# Single substitutions in a nanobody against a bacterial thermonuclease family protein

Target, a bacterial thermonuclease family protein: MNVPVLSYLLVLGLLGACSSGASQSGEGSVIEGTAVVVDGDGVEIDGRKIRLFGIDAPETGQYCERDDGVRWRCGQYSTVELDRLAGGRRLSCEVKDVDPYDRPVAVCRAGDRDIAAEQVRGGWAVAYRRYSERYIELEDEARRARRGVWQGSFEKPWDWRRRMREN

Starting nanobody: QVQLQESGGGLVQPGGSLRLSCAASGSGITPYLMGWYRQDPGKGRELVALITRSGNIDYAGSVKGRFTISRDNAKNTVYLEMSSLKPEDTAVYYCNALVTINGEIAHIFWGQGTQVTVSS

A model of the two together, with the target as the first chain:
Amino acid sequence: MNVPVLSYLLVLGLLGACSSGASQSGEGSVIEGTAVVVDGDGVEIDGRKIRLFGIDAPETGQYCERDDGVRWRCGQYSTVELDRLAGGRRLSCEVKDVDPYDRPVAVCRAGDRDIAAEQVRGGWAVAYRRYSERYIELEDEARRARRGVWQGSFEKPWDWRRRMREN
Amino acid sequence: QVQLQESGGGLVQPGGSLRLSCAASGSGITPYLMGWYRQDPGKGRELVALITRSGNIDYAGSVKGRFTISRDNAKNTVYLEMSSLKPEDTAVYYCNALVTINGEIAHIFWGQGTQVTVSS
Repeated sequence: MNVPVLSYLLVLGLLGACSSGASQSGEGSVIEGTAVVVDGDGVEIDGRKIRLFGIDAPETGQYCERDDGVRWRCGQYSTVELDRLAGGRRLSCEVKDVDPYDRPVAVCRAGDRDIAAEQVRGGWAVAYRRYSERYIELEDEARRARRGVWQGSFEKPWDWRRRMREN
Repeated sequence: QVQLQESGGGLVQPGGSLRLSCAASGSGITPYLMGWYRQDPGKGRELVALITRSGNIDYAGSVKGRFTISRDNAKNTVYLEMSSLKPEDTAVYYCNALVTINGEIAHIFWGQGTQVTVSS
């Protein structure tokens, strides 16, 4: 069997072609299963990491600041809130996009509840306005009510990630 | 409406032990995340330990192996068992909780604090 040589070359070709094909057919598909929460905007179903569409949550190590100057680990609270909404529950995730890291980007529901919408409405994630208007009104509601991260000041998650990379 | 009541602080010798408790009260509440922060005079408030309703735990590195967090979901109460106490553990310890009311959006609450003093 030419398995060592053919397997090496065919595996590289097949991985590239199969992965690309699955990514192209992923939009509009549905991923269903029991969720494990990864962070404030990510879940895992059957070992597959899924990013929640249209939102960005504080990173797990990220701190926010209350108006009285008290710093608190808001990224951990955002993760725990998503775990309350979705952890150990069966989700139905409609794929809207695939990110540069080949992760499905999806709208996920626990029953009738859009879990990204709940994260934003509670102030545990920001709307990712440059990519979707889906959650902007819920973010405005959370901000006006001073919920979650809106109770004080915080670095936007994308700015926090950029600063951490440069330091 | 939602109140967090700490107890169990006090004065203890180095190497000693204390057990802190914090009970959450209020109509229709479900505490999901409970835990402890502490504050030295003149320093910021730092995380000590957090525990989820399902029992997932996160400790600060400075207390791992010496402190144990636990909770009783039926009583909405979190405990911190502190052992091998050191003078640097002297602080006001604050209970903290992420709580839903009638299944609504979760909000953060803080206790009044309880003093722990480890005498030299």

The site centred on the target's helical residues Q76, Y77, V80 and R84, bordered by strand residues R66, V70, W72 and R73 and loop residues W124 and R147. It thus combined aromatic and aliphatic surface with positively charged arginines. The nanobody met it with all three complementarity-determining regions (CDRs) and part of its framework.

All structures and binding effects described here were computed, and none was measured. Numbering runs sequentially along each chain and follows no antibody scheme.

## Step 1: L to V at position 33

If the binder took on L to V at position 33, its engagement with the target was expected to suffer. This CDR1 leucine had rested against target Y77 and V80. Valine, a carbon shorter, reached only V80, and the pose shifted, suggesting that the longer side chain helped seat the binder. Leucine stayed.

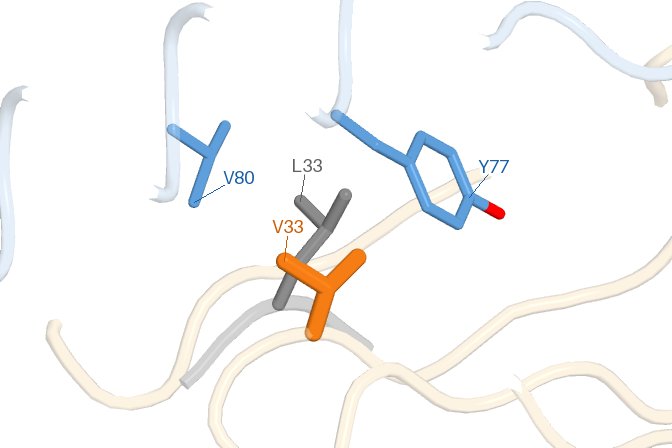
L to V at position 33, with the old side chain in gray, the new in orange, and target Y77 and V80 in blue. Throughout, dashed lines are the polar contacts of just the one model drawn; the text counts only contacts that most of the models share.

## Step 2: L to V at position 98

L to V at position 98 weakened predicted affinity. Leucine in CDR3 had bridged target Y77 and W124, whereas valine met only Y77, and binder I108 lost its own contact with that ring. The shorter branch probably filled this aromatic region less well, and the substitution was dropped.

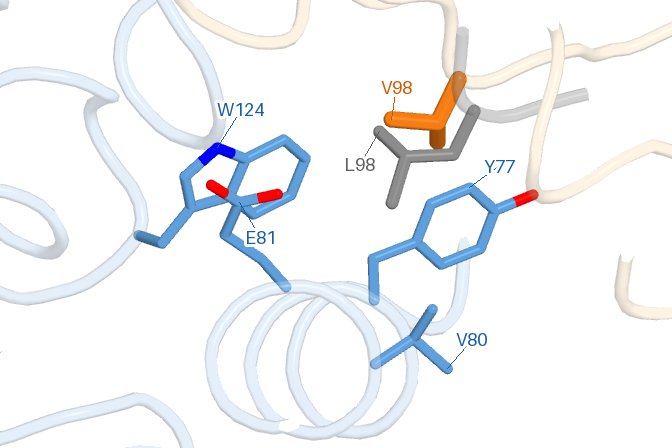
L to V at position 98, with target Y77, V80, E81 and W124.

## Step 3: I to L at position 105

After I to L at position 105, modelled affinity was higher. Both isomers lay against target R121 and R147 from this CDR3 position. Moving the branch outward may have suited the hydrocarbon stems of the arginines, although the unchanged partners left the cause uncertain. This design became the current lead.

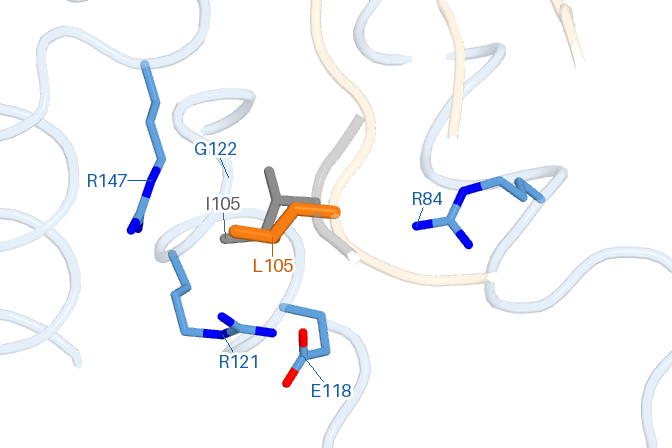
I to L at position 105, with target R84, E118, R121, G122 and R147.

## Step 4: T to Y at position 52

T to Y at position 52 gave a binder predicted to be far poorer than the current lead. The CDR2 threonine had only grazed target V80, while tyrosine pressed against it and hydrogen-bonded to target Q76. Binder L47 also met target R73, and binder W110 formed a hydrogen bond with target Q151. These gains did not explain the decline; perhaps the bulky ring was costly to accommodate. Threonine was retained.

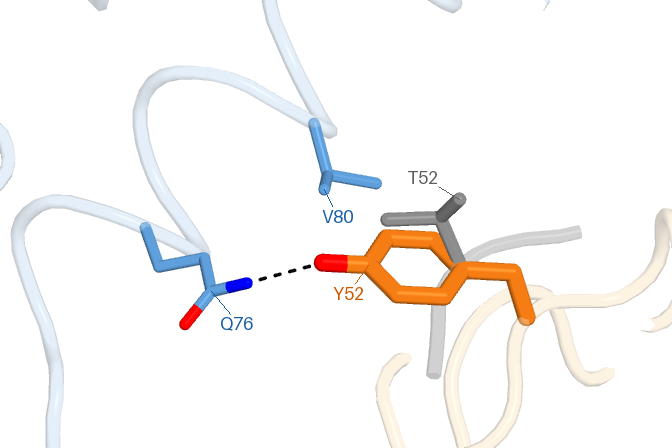
T to Y at position 52, with target Q76 and V80.

## Step 5: N to K at position 56

By prediction, N to K at position 56 left the binder holding the target more tightly. The substitution added length and positive charge to CDR2, but neither residue touched the target consistently, so the contacts offered no explanation. Lysine was carried forward in the current lead.

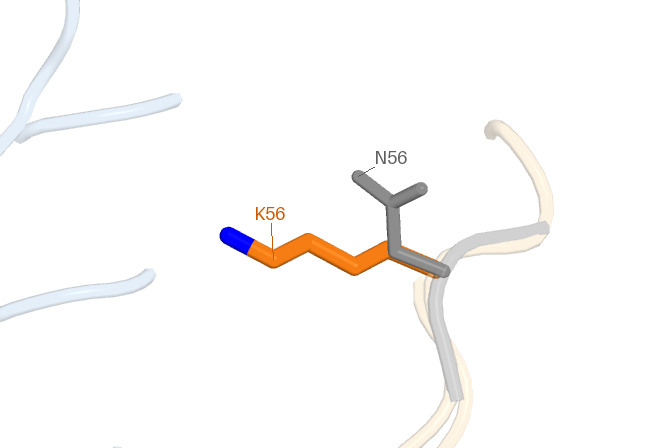
N to K at position 56, with the old binder superimposed on the new pose and no target residue near enough to draw.

## Step 6: L to S at position 98

If the binder took on L to S at position 98, its engagement was expected to be severely impaired. Leucine lay against target W124 in the current lead, but with the small, polar serine the binder could not be placed reliably. Together with the valine result, this implied a need for a sizeable hydrophobic side chain. Leucine remained.

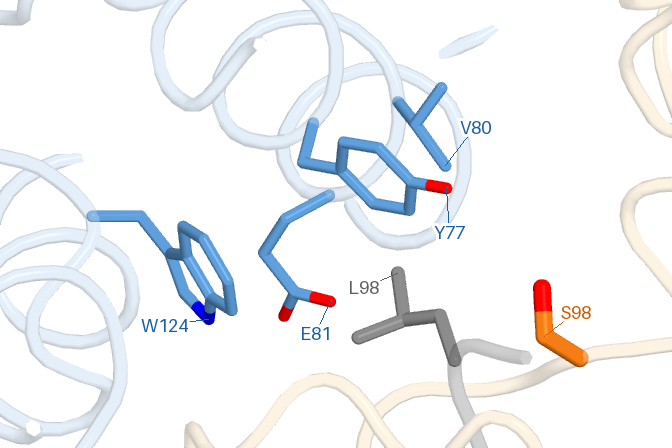
L to S at position 98, with target Y77, V80, E81 and W124.

## Step 7: T to I at position 52

T to I at position 52 left predicted affinity about as it was. Threonine by now sat against target V80, and isoleucine did likewise, while binder L47 gained contact with target R73 and binder L50 with target Y77. The position seemed to tolerate another beta-branched residue much better than an aromatic ring. Isoleucine was not adopted.

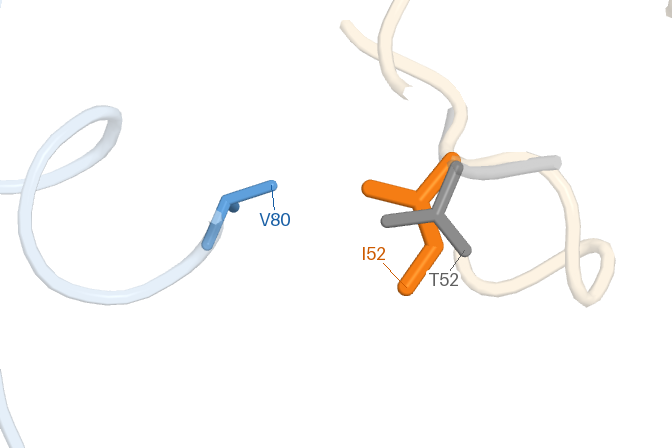
T to I at position 52, with target V80.

## Step 8: Y to L at position 32

After Y to L at position 32, computed affinity was about the same. Both side chains leaned from CDR1 onto target R84, so the ring appeared dispensable. New contacts of binder L50 with target Y77 and binder L105 with target G122 brought no clear advantage, and the current lead stood.

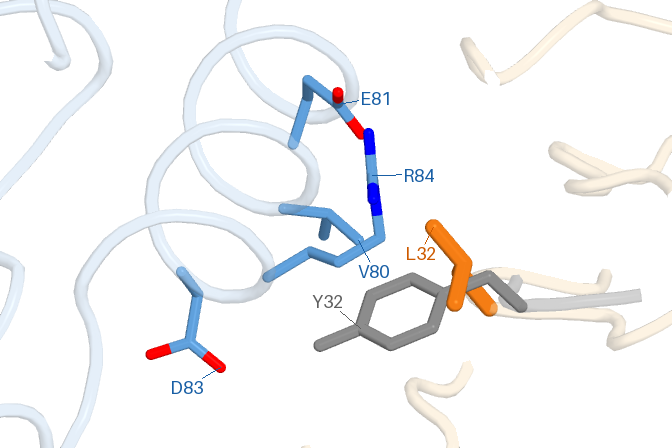
Y to L at position 32, with target V80, E81, D83 and R84.

## Step 9: Y to N at position 32

Y to N at position 32 gave a binder predicted to be better than the current lead. Where tyrosine had rested on target R84, asparagine only brushed R84 and V80. Binder L50 gained contact with target Y77, but that had also happened with leucine at position 32, without benefit. A smaller, polar residue may simply have suited this charged neighbourhood. Asparagine joined the current lead.

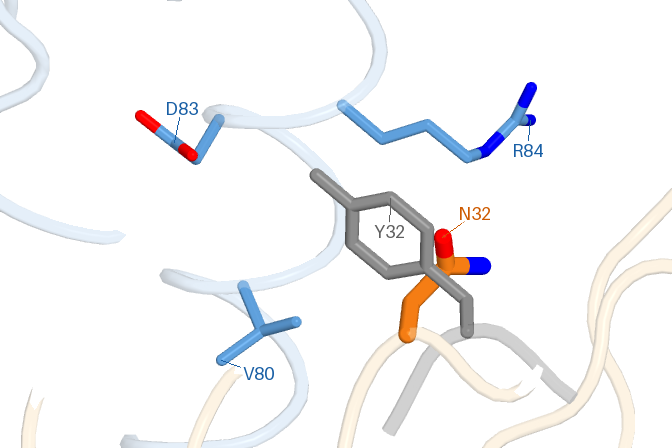
Y to N at position 32, with target V80, D83 and R84.

## Step 10: H to Y at position 107

In the model, H to Y at position 107 left the nanobody binding more tightly. The CDR3 histidine had no lasting partner on the target, and tyrosine made only glancing contact with target R147. However, the backbone of binder E104 gained a hydrogen bond to target R84, so the larger ring may have helped position the loop. Tyrosine was kept in the current lead.

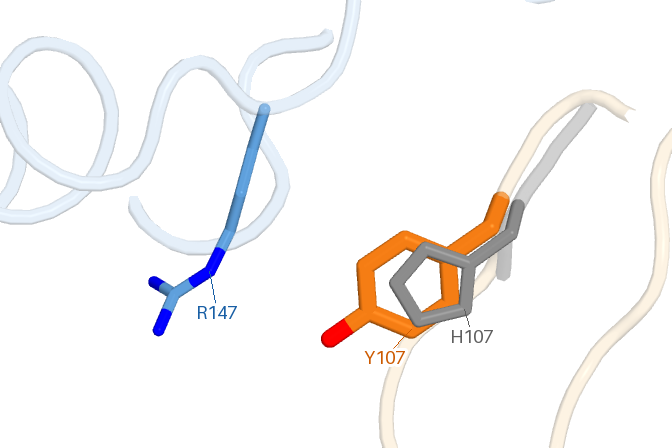
H to Y at position 107, with target R147.

## Step 11: Y to G at position 107

If the binder took on Y to G at position 107, weaker engagement was expected. The light touch on target R147 vanished, and binder L105 traded R147 for target E81 and W124. Hydrogen bonds to target R84 from binder T100 and the E104 backbone were lost, although the binder's G103 backbone formed one. Flexible glycine probably let CDR3 settle less favorably, and tyrosine stayed.

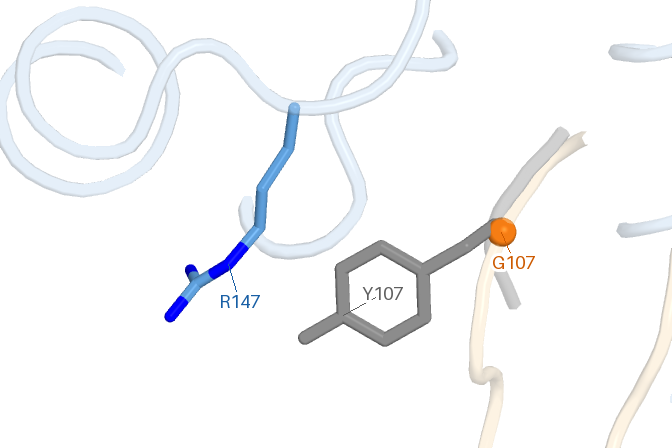
Y to G at position 107, with target R147.

## Step 12: E to G at position 104

E to G at position 104 left modelled affinity essentially unchanged. This CDR3 residue hydrogen-bonded to target R84 through its backbone, which glycine also did, and binder D58 gained packing against target Q76. The acidic side chain apparently contributed little. The current lead kept glutamate.

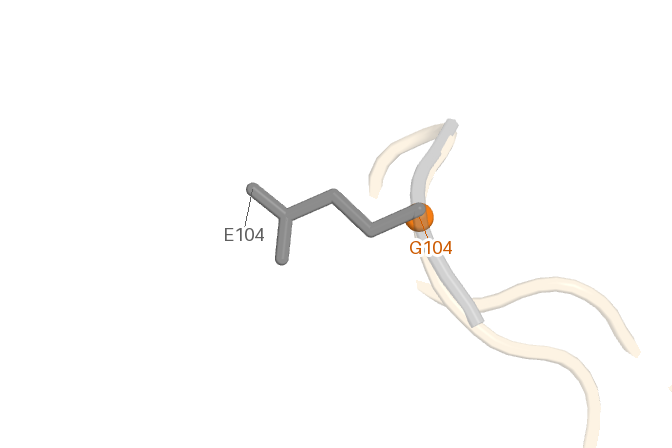
E to G at position 104, with no target residue near enough to draw.

## Step 13: I to T at position 108

After I to T at position 108, predicted affinity was about the same. Isoleucine in CDR3 had nestled among target W72, Y77 and W124. Threonine lost W124 but hydrogen-bonded to target Q151, which plausibly offset its smaller hydrophobic surface. The substitution was not carried forward.

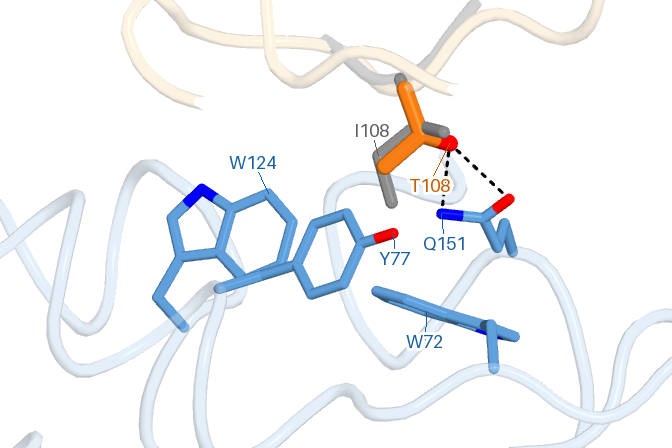
I to T at position 108, with target W72, Y77, W124 and Q151.

## Step 14: G to A at position 103

G to A at position 103 gave a binder predicted to be on par with the current lead. Both residues merely skimmed target R84, while binder L105 regained contact with target R121. CDR3 seemed to have room for the methyl group but little use for it. Glycine was retained.

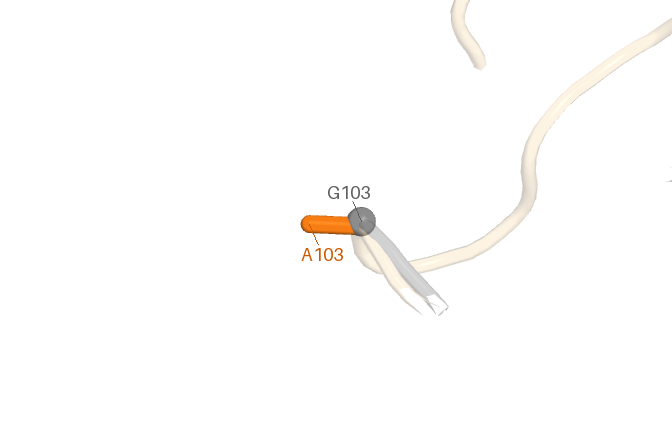
G to A at position 103, with no target residue near enough to draw.

## Step 15: D to E at position 58

By prediction, D to E at position 58 left the binder holding the target about as tightly. The CDR2 aspartate had formed a salt bridge with target R73 and a hydrogen bond with target Q76. The longer glutamate kept only the salt bridge, suggesting that charge mattered more than exact reach. Aspartate remained.

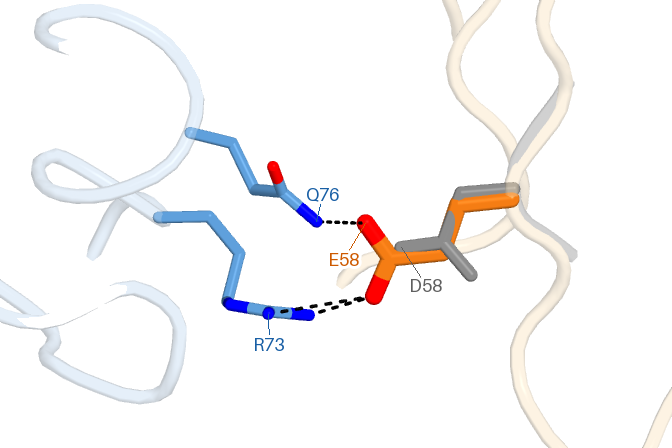
D to E at position 58, with target R73 and Q76.

## The resulting design

The best design combined Y to N at position 32, N to K at position 56, I to L at position 105 and H to Y at position 107. It was predicted to be far better than the starting nanobody, and its interface was modelled with confidence.

Final sequence: QVQLQESGGGLVQPGGSLRLSCAASGSGITPNLMGWYRQDPGKGRELVALITRSGKIDYAGSVKGRFTISRDNAKNTVYLEMSSLKPEDTAVYYCNALVTINGELAYIFWGQGTQVTVSS

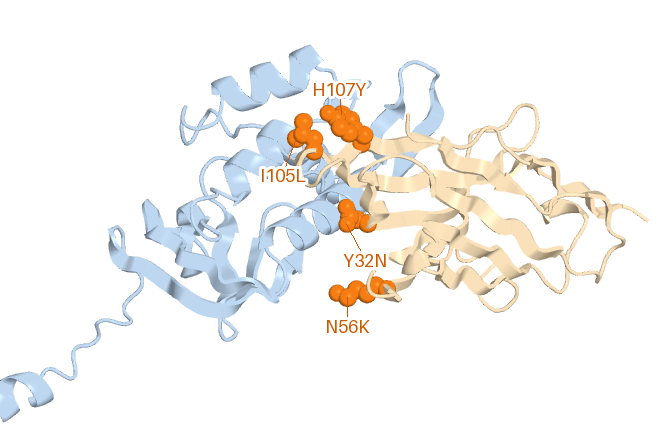
The final complex, with the target in pale blue, the binder in pale orange and the side chains that differ from the start as orange spheres.

## What this target wants from a binder

The predictions favored hydrophobic cover for target W72, Y77, V80 and W124, supplied by binder L33, L50, L98, I108 and W110, with binder Y37 and N96 hydrogen-bonding to target Y77. Threonine, which gained a hydrogen bond, was an acceptable alternative at position 108.

Around this core, the favored designs paired an acid at position 58 with target R73 and offered hydrogen bonds to target R84 from binder T100 and the E104 backbone. The predictions also preferred a small, polar asparagine at 32, leucine over isoleucine at 105, tyrosine at 107 and, for unclear reasons, lysine at 56.

They disfavored shortening the leucines at 33 and 98, glycine at 107, and especially serine at 98 or tyrosine at 52. Additional contacts alone were an unreliable guide to better predicted binding.